Rpo4 is a small subunit of the archaeal DNA-directed RNA polymerase. The site considered here is a largely helical surface with greasy side chains among charged and polar ones, and the binder is a 126-residue nanobody.

Target sequence: MIGKEILEEKIIPQAEVREILEEILKNEEEPVYEQKVTLDFLRKFVKISREDAEKAIKELLNLSEKIKPKIAVKLVDLLPSDEDEVRAVFAKERFTLTNDEVGEILKVLDKYRPK

Starting nanobody: QVQLVESGGGLVQAGDSLRLSCAASGRTDSISLMAWFRQAPGKEREFVAAIFSLGSRTYYADSVRGRFTISKDNAKNTVNLRMNSLKSEDTAIYYCAAINLSGIIFSSDLDGNIYWGQGTQVTVSS

Modelled complex:
């Protein structure tokens, strides 16, 4: 029987990681260096709110069975801006997105893209 | 699961240029950005420059802005740092870093989001 350690992981967007690290580092007297570096980059890179990220992920999951949770999160984290960037997110998949599928993905991402 | 190999360091004179390269291999599909850090003797490791894995977004520390340029070659999985107008205060070990800004923060190993290279020495003599 595994003791007290948590062995489960959840896939969460960068906007949520940012909020978690902000809370951890607010309460931590001796924060881990890597947590500080990660938060610094998240503040610089991630402008989407946690709320909008969650909404975008839900919409992406509803577009197609081809979009699994890990891919949906990656799409929202990277916010690809054109067809080539969208297709790059799917580069390791065994299927090819149609032009219509890419367009629907971009439509969702553009709806939540910070201005 | 990501291996990083830096190259291009050396001894140069103030005012000279150098180009550092970082080759990434392994499981690179989860990497959000590549970055350069540096560590001078007796100092903490500090951020130098970063480039986003998709697109062309870049970030620079104020101390190097305008002198250093980060770029990438996606076909070779390499990131380059062109360092112009080098100063003695640029003397440091330069580390390549691959940073995963996504994933699960609640794992028992929360500090596994950054992969470091071994470093390459840059020495700038006056």
């Amino acid at each position: 029987m595994i003791g007290k350690e948590i062995l489960e992981e959840k896939i969460i967007p960068q906007a949520e990681v940012r909020e978690i690290l902000e809370e951890i580092l607010k309460n931590e007297e001796e924060p881990v260096y890597e947590q500080k570096v990660t938060l610094d980059f998240l503040r610089k890179f991630v402008k989407i709110s946690r709320e909008d990220a969650e909404k975008a992920i839900k919409e992406l999951l509803n577009l197609s069975e081809k979009i699994k949770p890990k891919i949906a999160v990656k799409l929202v984290d990277l916010l690809p801006s054109d067809e080539d960037e969208v297709r790059a997110v799917f580069a390791k998949e065994r299927f090819t997105l149609t032009n219509d599928e890419v367009g629907e993905i971009l439509k969702v991402l553009d709806k939540y893209r910070p201005k | 699961q990501v291996q990083l190999v830096e190259s291009g360091g050396g001894l140069v004179q103030a005012g000279d240029s150098l180009r550092l390269s970082c080759a990434a291999s392994g499981r690179t599909d989860s990497i959000s950005l590549m970055a350069w850090f540096r560590q001078a003797p007796g100092k903490e490791r500090e951020f130098v420059a970063a480039i986003f894995s998709l697109g062309s977004r870049t970030y620079y520390a104020d101390s190097v802005r305008g002198r250093f340029t980060i770029s990438k070659d996606n076909a070779k999985n390499t990131v380059n740092l062109r360092m112009n107008s080098l100063k003695s205060e640029d003397t440091a070990i330069y580390y390549c870093a691959a940073i995963n800004l996504s994933g699960i923060i609640f794992s028992s190993d929360l500090d596994g989001n950054i992969y470091w290279g071994q470093g390459t020495q840059v020495t700038v003599s006056s």

Numbering runs straight along each chain, without an antibody numbering scheme. Every structure and outcome below is a computed prediction, with no experiment behind it.

At the start, all three of the nanobody's binding loops (CDR1, CDR2 and CDR3) meet the target, as does part of its framework. Each mutant carries one swap in the nanobody and is compared with the reference, the best design so far.

What does G103I do? Gly103, in CDR3, only grazes the target's Lys10, Ile12 and Val17. Predicted affinity increases sharply, and this mutant becomes the reference. Ile103 itself merely brushes the target's Val17, but the nanobody shifts: its Ser102 hydrogen bonds to Gln14, its Ile105 rests on Gln35 and its Phe106 on Ile24. Replacing flexible glycine with a branched residue may shape the loop so that these neighbors fit better.

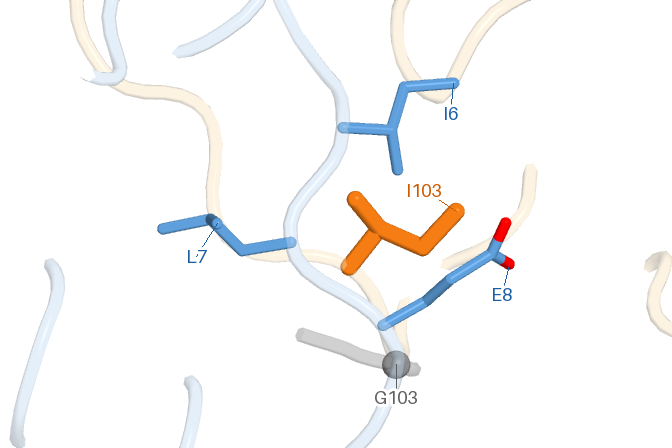
G103I near the target's Ile6, Leu7 and Glu8, with the old side chain gray, the new one orange and target residues blue. Dashes in these pictures mark polar contacts in a single prediction; the text goes by what most predictions agree on, which may be fewer bonds.

How about L101I, nearby in CDR3? Leu101 sits against the target's Gln14, Phe41 and Leu42. The result is a large decrease in predicted affinity, and the model cannot place the mutant with confidence. Isoleucine is just as greasy but branches closer to the backbone, so this spot probably depends on shape.

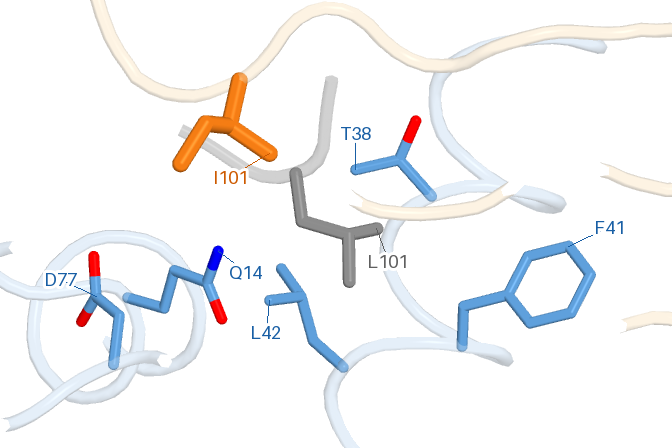
L101I with the target's Gln14, Thr38, Phe41, Leu42 and Asp77.

What happens with I104G? In the reference, this CDR3 isoleucine lies on the target's Ile12 and Ile20. Predicted affinity decreases. Glycine hardly reaches Ile12, the pose moves, and the nanobody's Ile105 and Phe106 come away from Gln35 and Ile24. The side chain seems to hold this stretch of loop against a hydrophobic patch.

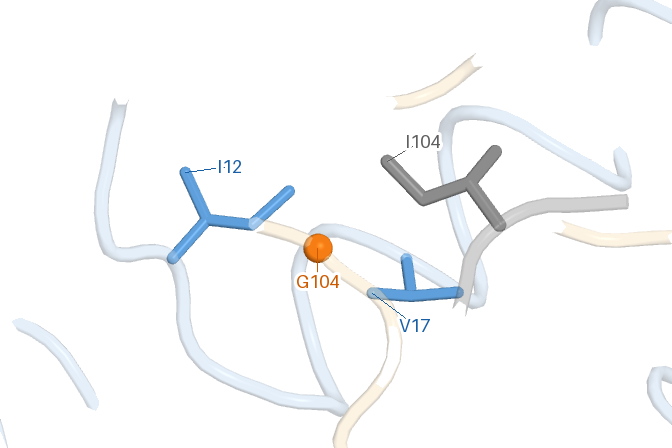
I104G beside the target's Ile12 and Val17.

And F106M? Phe106, also in CDR3, leans on the target's Ile24. Predicted affinity is about the same, so the reference stands. Methionine makes the same contact, suggesting that a sizable nonpolar side chain serves here with or without a ring.

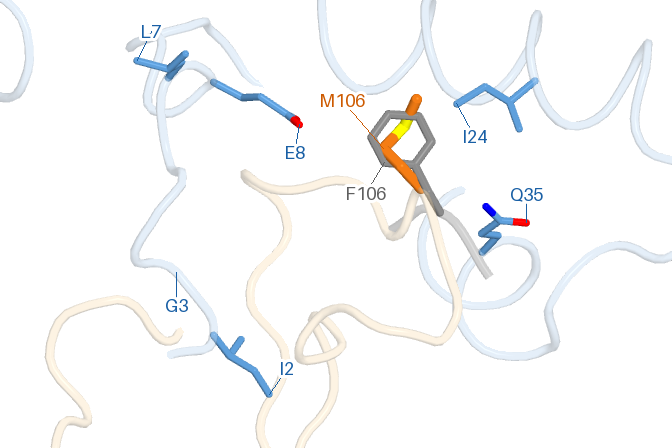
F106M with target residues including Ile24 and Gln35.

What comes of I99S? Ile99, early in CDR3, presses on the target's Phe41. Predicted affinity decreases steeply, and no reliable pose emerges. Small, polar serine would probably leave a gap beside the aromatic ring.

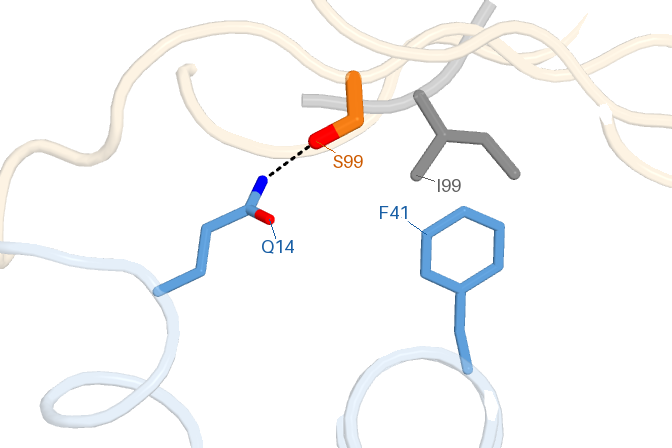
I99S near the target's Gln14 and Phe41.

Over in CDR1, what does S32L do? Ser32 makes only glancing contact with the target's Gln14. There is a large decrease in predicted affinity. Leucine reaches the target's Asp77 and Leu78, and the nanobody repositions, gaining a salt bridge from its Arg27 to Glu9 and contacts from its Phe47 to Lys44 and Phe45. However, its Leu33 and Phe52 leave Phe45, and its Tyr59 leaves Lys44. The extra bulk apparently displaces a better arrangement.

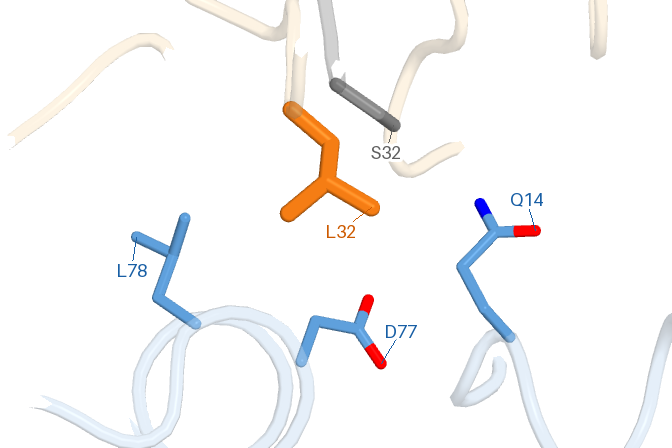
S32L with the target's Gln14, Asp77 and Leu78.

How does F52R fare? Phe52, in CDR2, rests against the target's Phe45. Predicted affinity increases, and the new reference is G103I/F52R. Arginine keeps the Phe45 contact, adds one with Leu78, and hydrogen bonds to the backbone of the target's Asp77 and Leu78. A polar tip may suit this spot better than a wholly nonpolar ring, since backbone oxygens lie within reach.

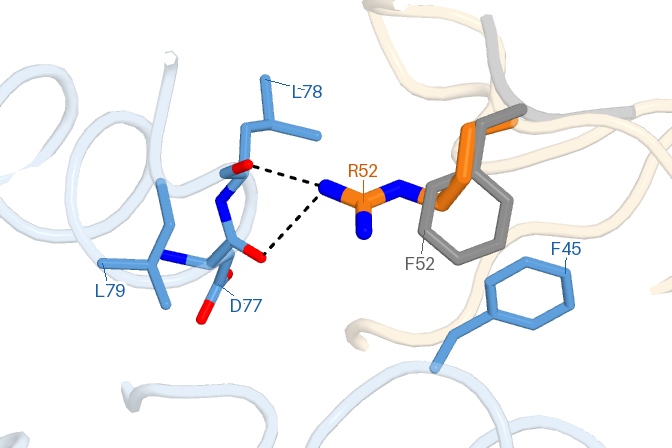
F52R among the target's Phe45, Asp77, Leu78 and Leu79.

What about I105V? Ile105, in CDR3, makes a backbone hydrogen bond to the target's Gln35 and nestles against Gln35 and Thr38. Predicted affinity holds steady, and the swap is not kept. Valine retains the hydrogen bond but loses the packing, which therefore seems to contribute little.

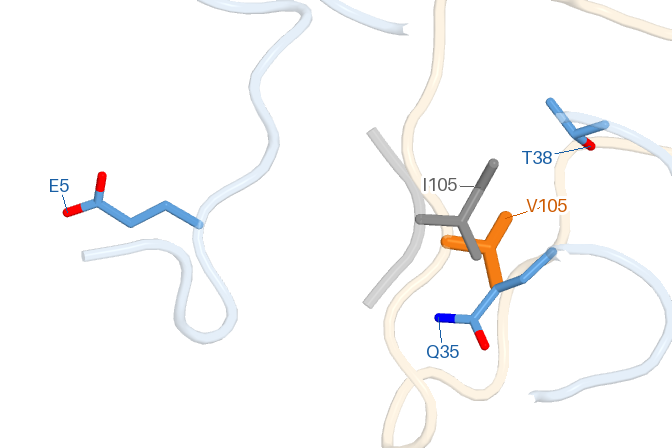
I105V with the target's Glu5, Gln35 and Thr38.

What is the effect of N113Y? Asn113, late in CDR3, hydrogen bonds to the target's Thr38. Predicted affinity decreases greatly, and the mutant has no trustworthy pose. Tyrosine may be too large for the space and unable to reproduce the short polar link.

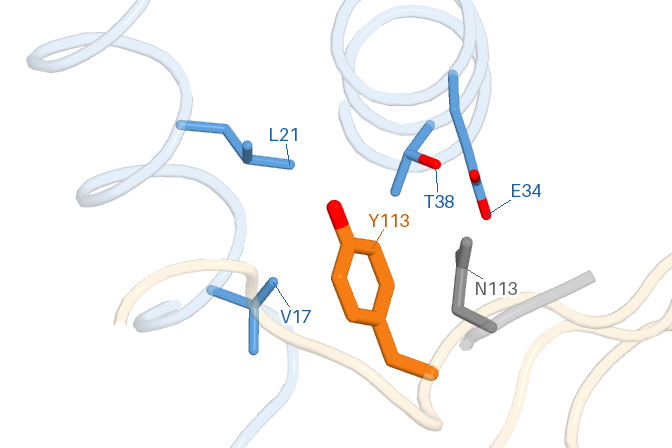
N113Y near the target's Val17, Leu21, Glu34 and Thr38.

Back in CDR2, what does G55N do? Gly55 skims the target's Glu85. Predicted affinity is essentially unchanged, and glycine stays. Asparagine settles on the target's Leu78, while the nanobody's Arg57 gains a salt bridge to Glu85 and its Leu101 reaches Phe45. Meanwhile its Ser32 loses a hydrogen bond to Gln14, its Arg52 stops packing on Leu78, and its Leu54 leaves Pro80. The gains and losses appear to cancel.

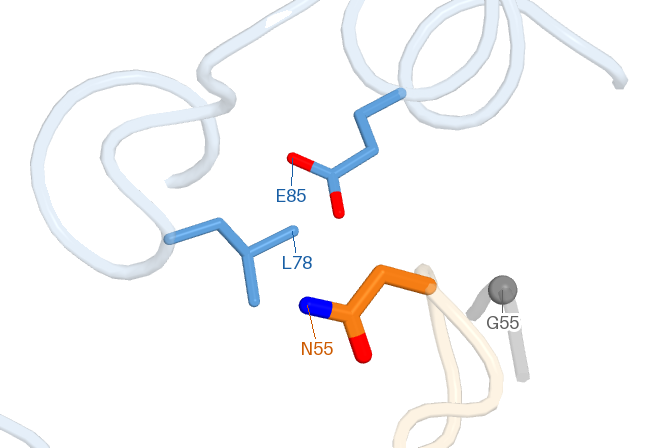
G55N beside the target's Leu78 and Glu85.

How about L54Y, next door? Leu54 covers the target's Leu78, Pro80 and Glu85. This mutant shows a decrease in predicted affinity. Tyrosine keeps Leu78 and both touches and hydrogen bonds to the target's Lys74, but gives up Pro80 and Glu85. The rigid ring probably fits this surface less well than leucine.

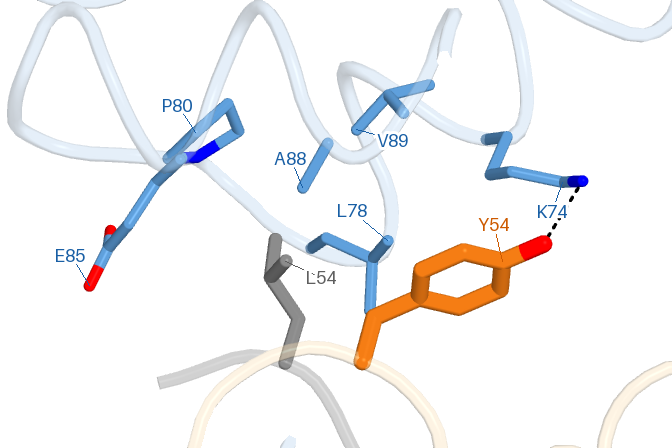
L54Y with target residues including Lys74, Leu78, Pro80 and Glu85.

And L54K, replacing that same leucine on the target's Leu78, Pro80 and Glu85? Predicted affinity decreases sharply. Lysine keeps only the Leu78 packing and brings its positive charge close to the target's Lys74, while the nanobody's Ile105 slips off Thr38. Repulsion on top of lost packing could explain why it does worse than tyrosine.

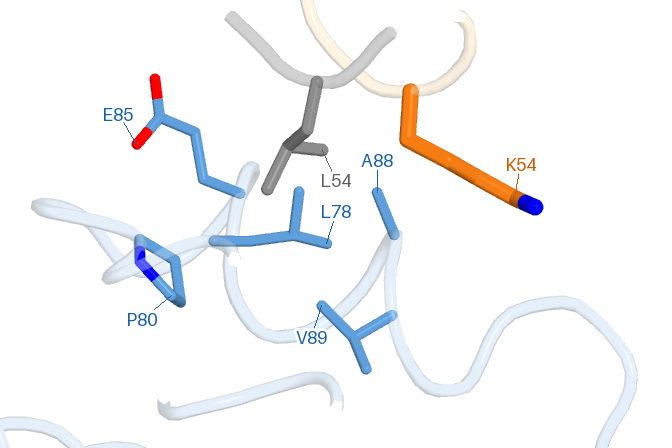
L54K with target residues including Leu78, Pro80 and Glu85.

What happens with D29T? Asp29, in CDR1, lies against the target's Lys92 and forms a salt bridge with it. Predicted affinity stays about level, so the reference is retained. Threonine scarcely meets Lys92, and the nanobody's Leu54 loses Pro80. The salt bridge seems dispensable, perhaps because water competes for both charges.

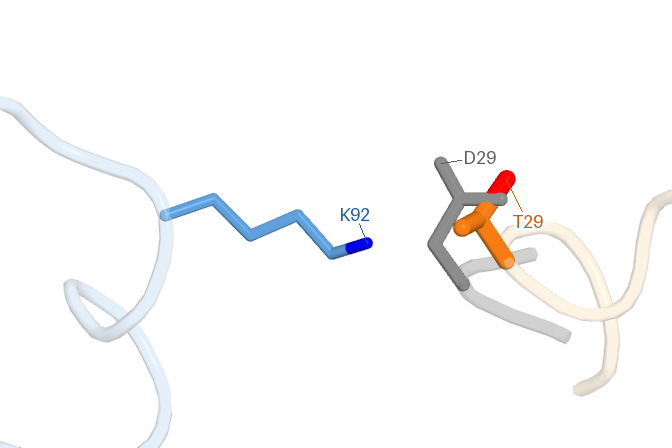
D29T next to the target's Lys92.

What about its neighbor, with S30D? Ser30 has no consistent contact with the target. Again there is no real change in predicted affinity, and the swap is set aside. Aspartate finds no lasting partner either, and although the nanobody's Leu54 loses Pro80 and Glu85, no cost shows.

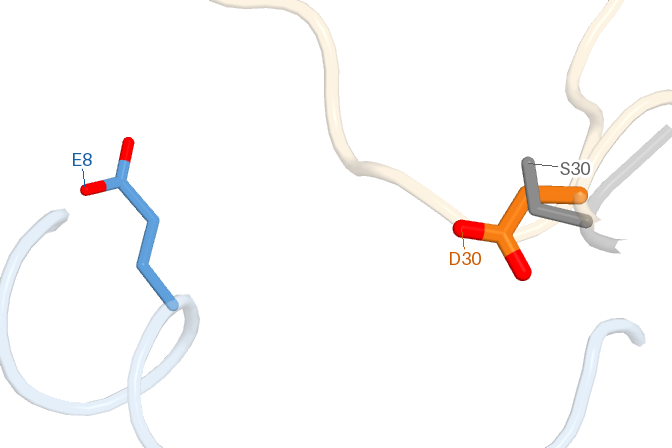
S30D with the target's Glu8.

How does I114L fare? Ile114, at the end of CDR3, sits on the target's Glu34 and Val37. Predicted affinity decreases by a wide margin. Leucine moves to the target's Thr38 and Phe41, and the pose changes. The nanobody's Arg27, Asp29 and Ala35 find new partners, but its Phe47 leaves Phe41 and its Arg52 no longer packs against Phe45 or Leu78. A small difference in branching seems enough to unseat distant contacts.

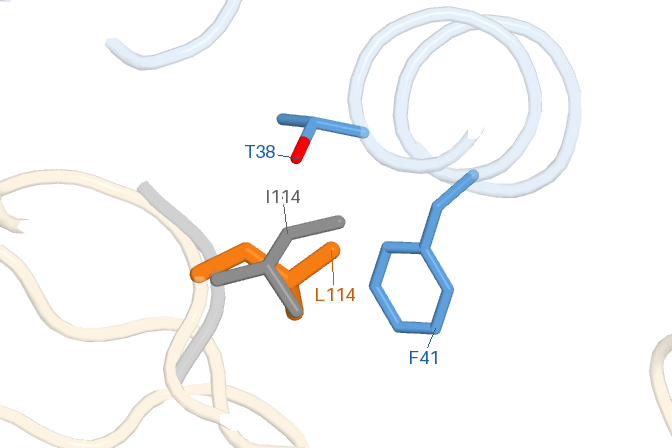
I114L beside the target's Thr38 and Phe41.

What does G55L do? In the reference, this CDR2 glycine still only skims the target's Glu85. Predicted affinity increases, and the swap joins the reference. Leu55 spreads over the target's Leu78, Pro80 and Glu85, taking over the latter two from the nanobody's Leu54. The nanobody's Arg52 gains a hydrogen bond to Gln14 and its Arg57 a salt bridge to Glu85, though its Ile104 loses Val17. That salt bridge also appeared with asparagine, so leucine's broader nonpolar coverage is the likelier explanation.

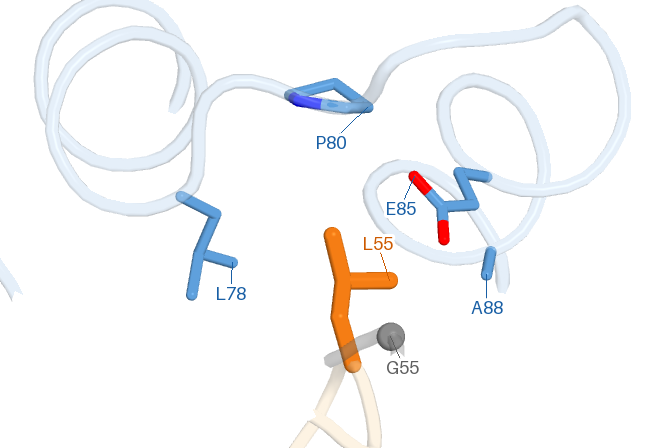
G55L over the target's Leu78, Pro80, Glu85 and Ala88.

What comes of R52Q? Arg52, in CDR2, now lies on the target's Phe45 and hydrogen bonds to Gln14 and the backbone of Asp77. Predicted affinity barely moves, and arginine is kept. Glutamine only brushes the target's Phe45 and Leu78, and the nanobody's Ala50 loses Phe45. The contacts do not explain this tolerance, but it shows that arginine's charge and hydrogen bonds are not essential in the model once Leu55 is present.

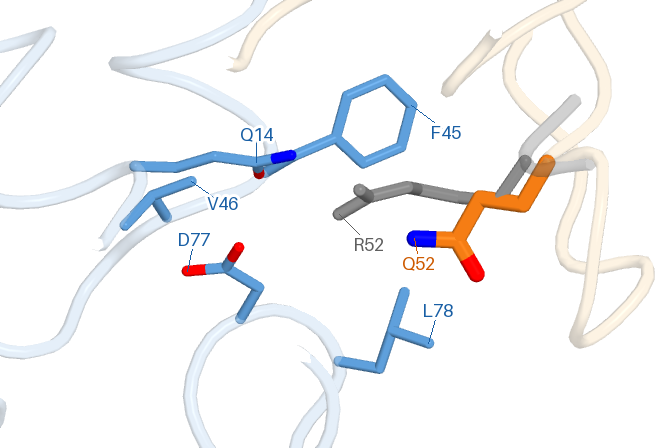
R52Q with the target's Gln14, Phe45, Val46, Asp77 and Leu78.

The best design overall is G103I/F52R/G55L, with a confidently modelled interface and a large increase in predicted affinity over the start.

Final nanobody: QVQLVESGGGLVQAGDSLRLSCAASGRTDSISLMAWFRQAPGKEREFVAAIRSLLSRTYYADSVRGRFTISKDNAKNTVNLRMNSLKSEDTAIYYCAAINLSIIIFSSDLDGNIYWGQGTQVTVSS

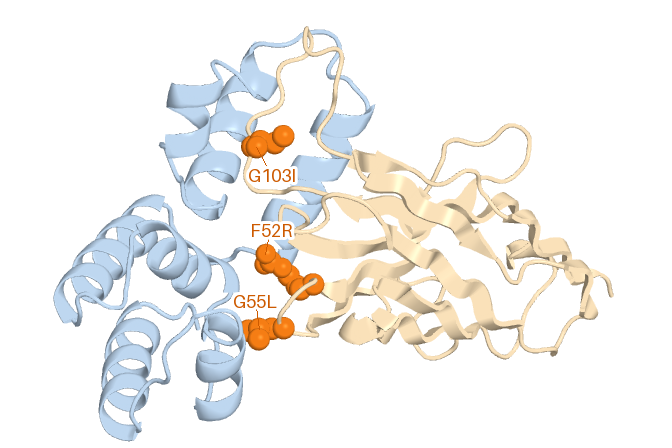
The final complex, with the target pale blue, the nanobody pale orange and the side chains that differ from the start as orange spheres.

So what does this target want? The predictions favor a well-fitted hydrophobic cover for its Phe41 and Phe45, supplied by the nanobody's Leu33, Phe37, Phe47, Ala50, Tyr59, Ile99 and Leu101. In CDR3, they favor keeping Ile99, Leu101 and Ile114 exactly, along with a greasy residue at 104 for the target's Ile12 and Ile20, compact Asn113 for its Thr38, and isoleucine over glycine at 103. In CDR2, they favor leucines at 54 and 55 for the patch around the target's Leu78, and arginine at 52, where glutamine does about as well.

Nanobody positions 29, 30, 105 and 106 tolerate the swaps tried. The models argue against added bulk at 32 or 113, shrinking 99 or 104, exchanging leucine and isoleucine at 101 or 114, and placing either a ring or a positive charge at 54, near the target's Lys74.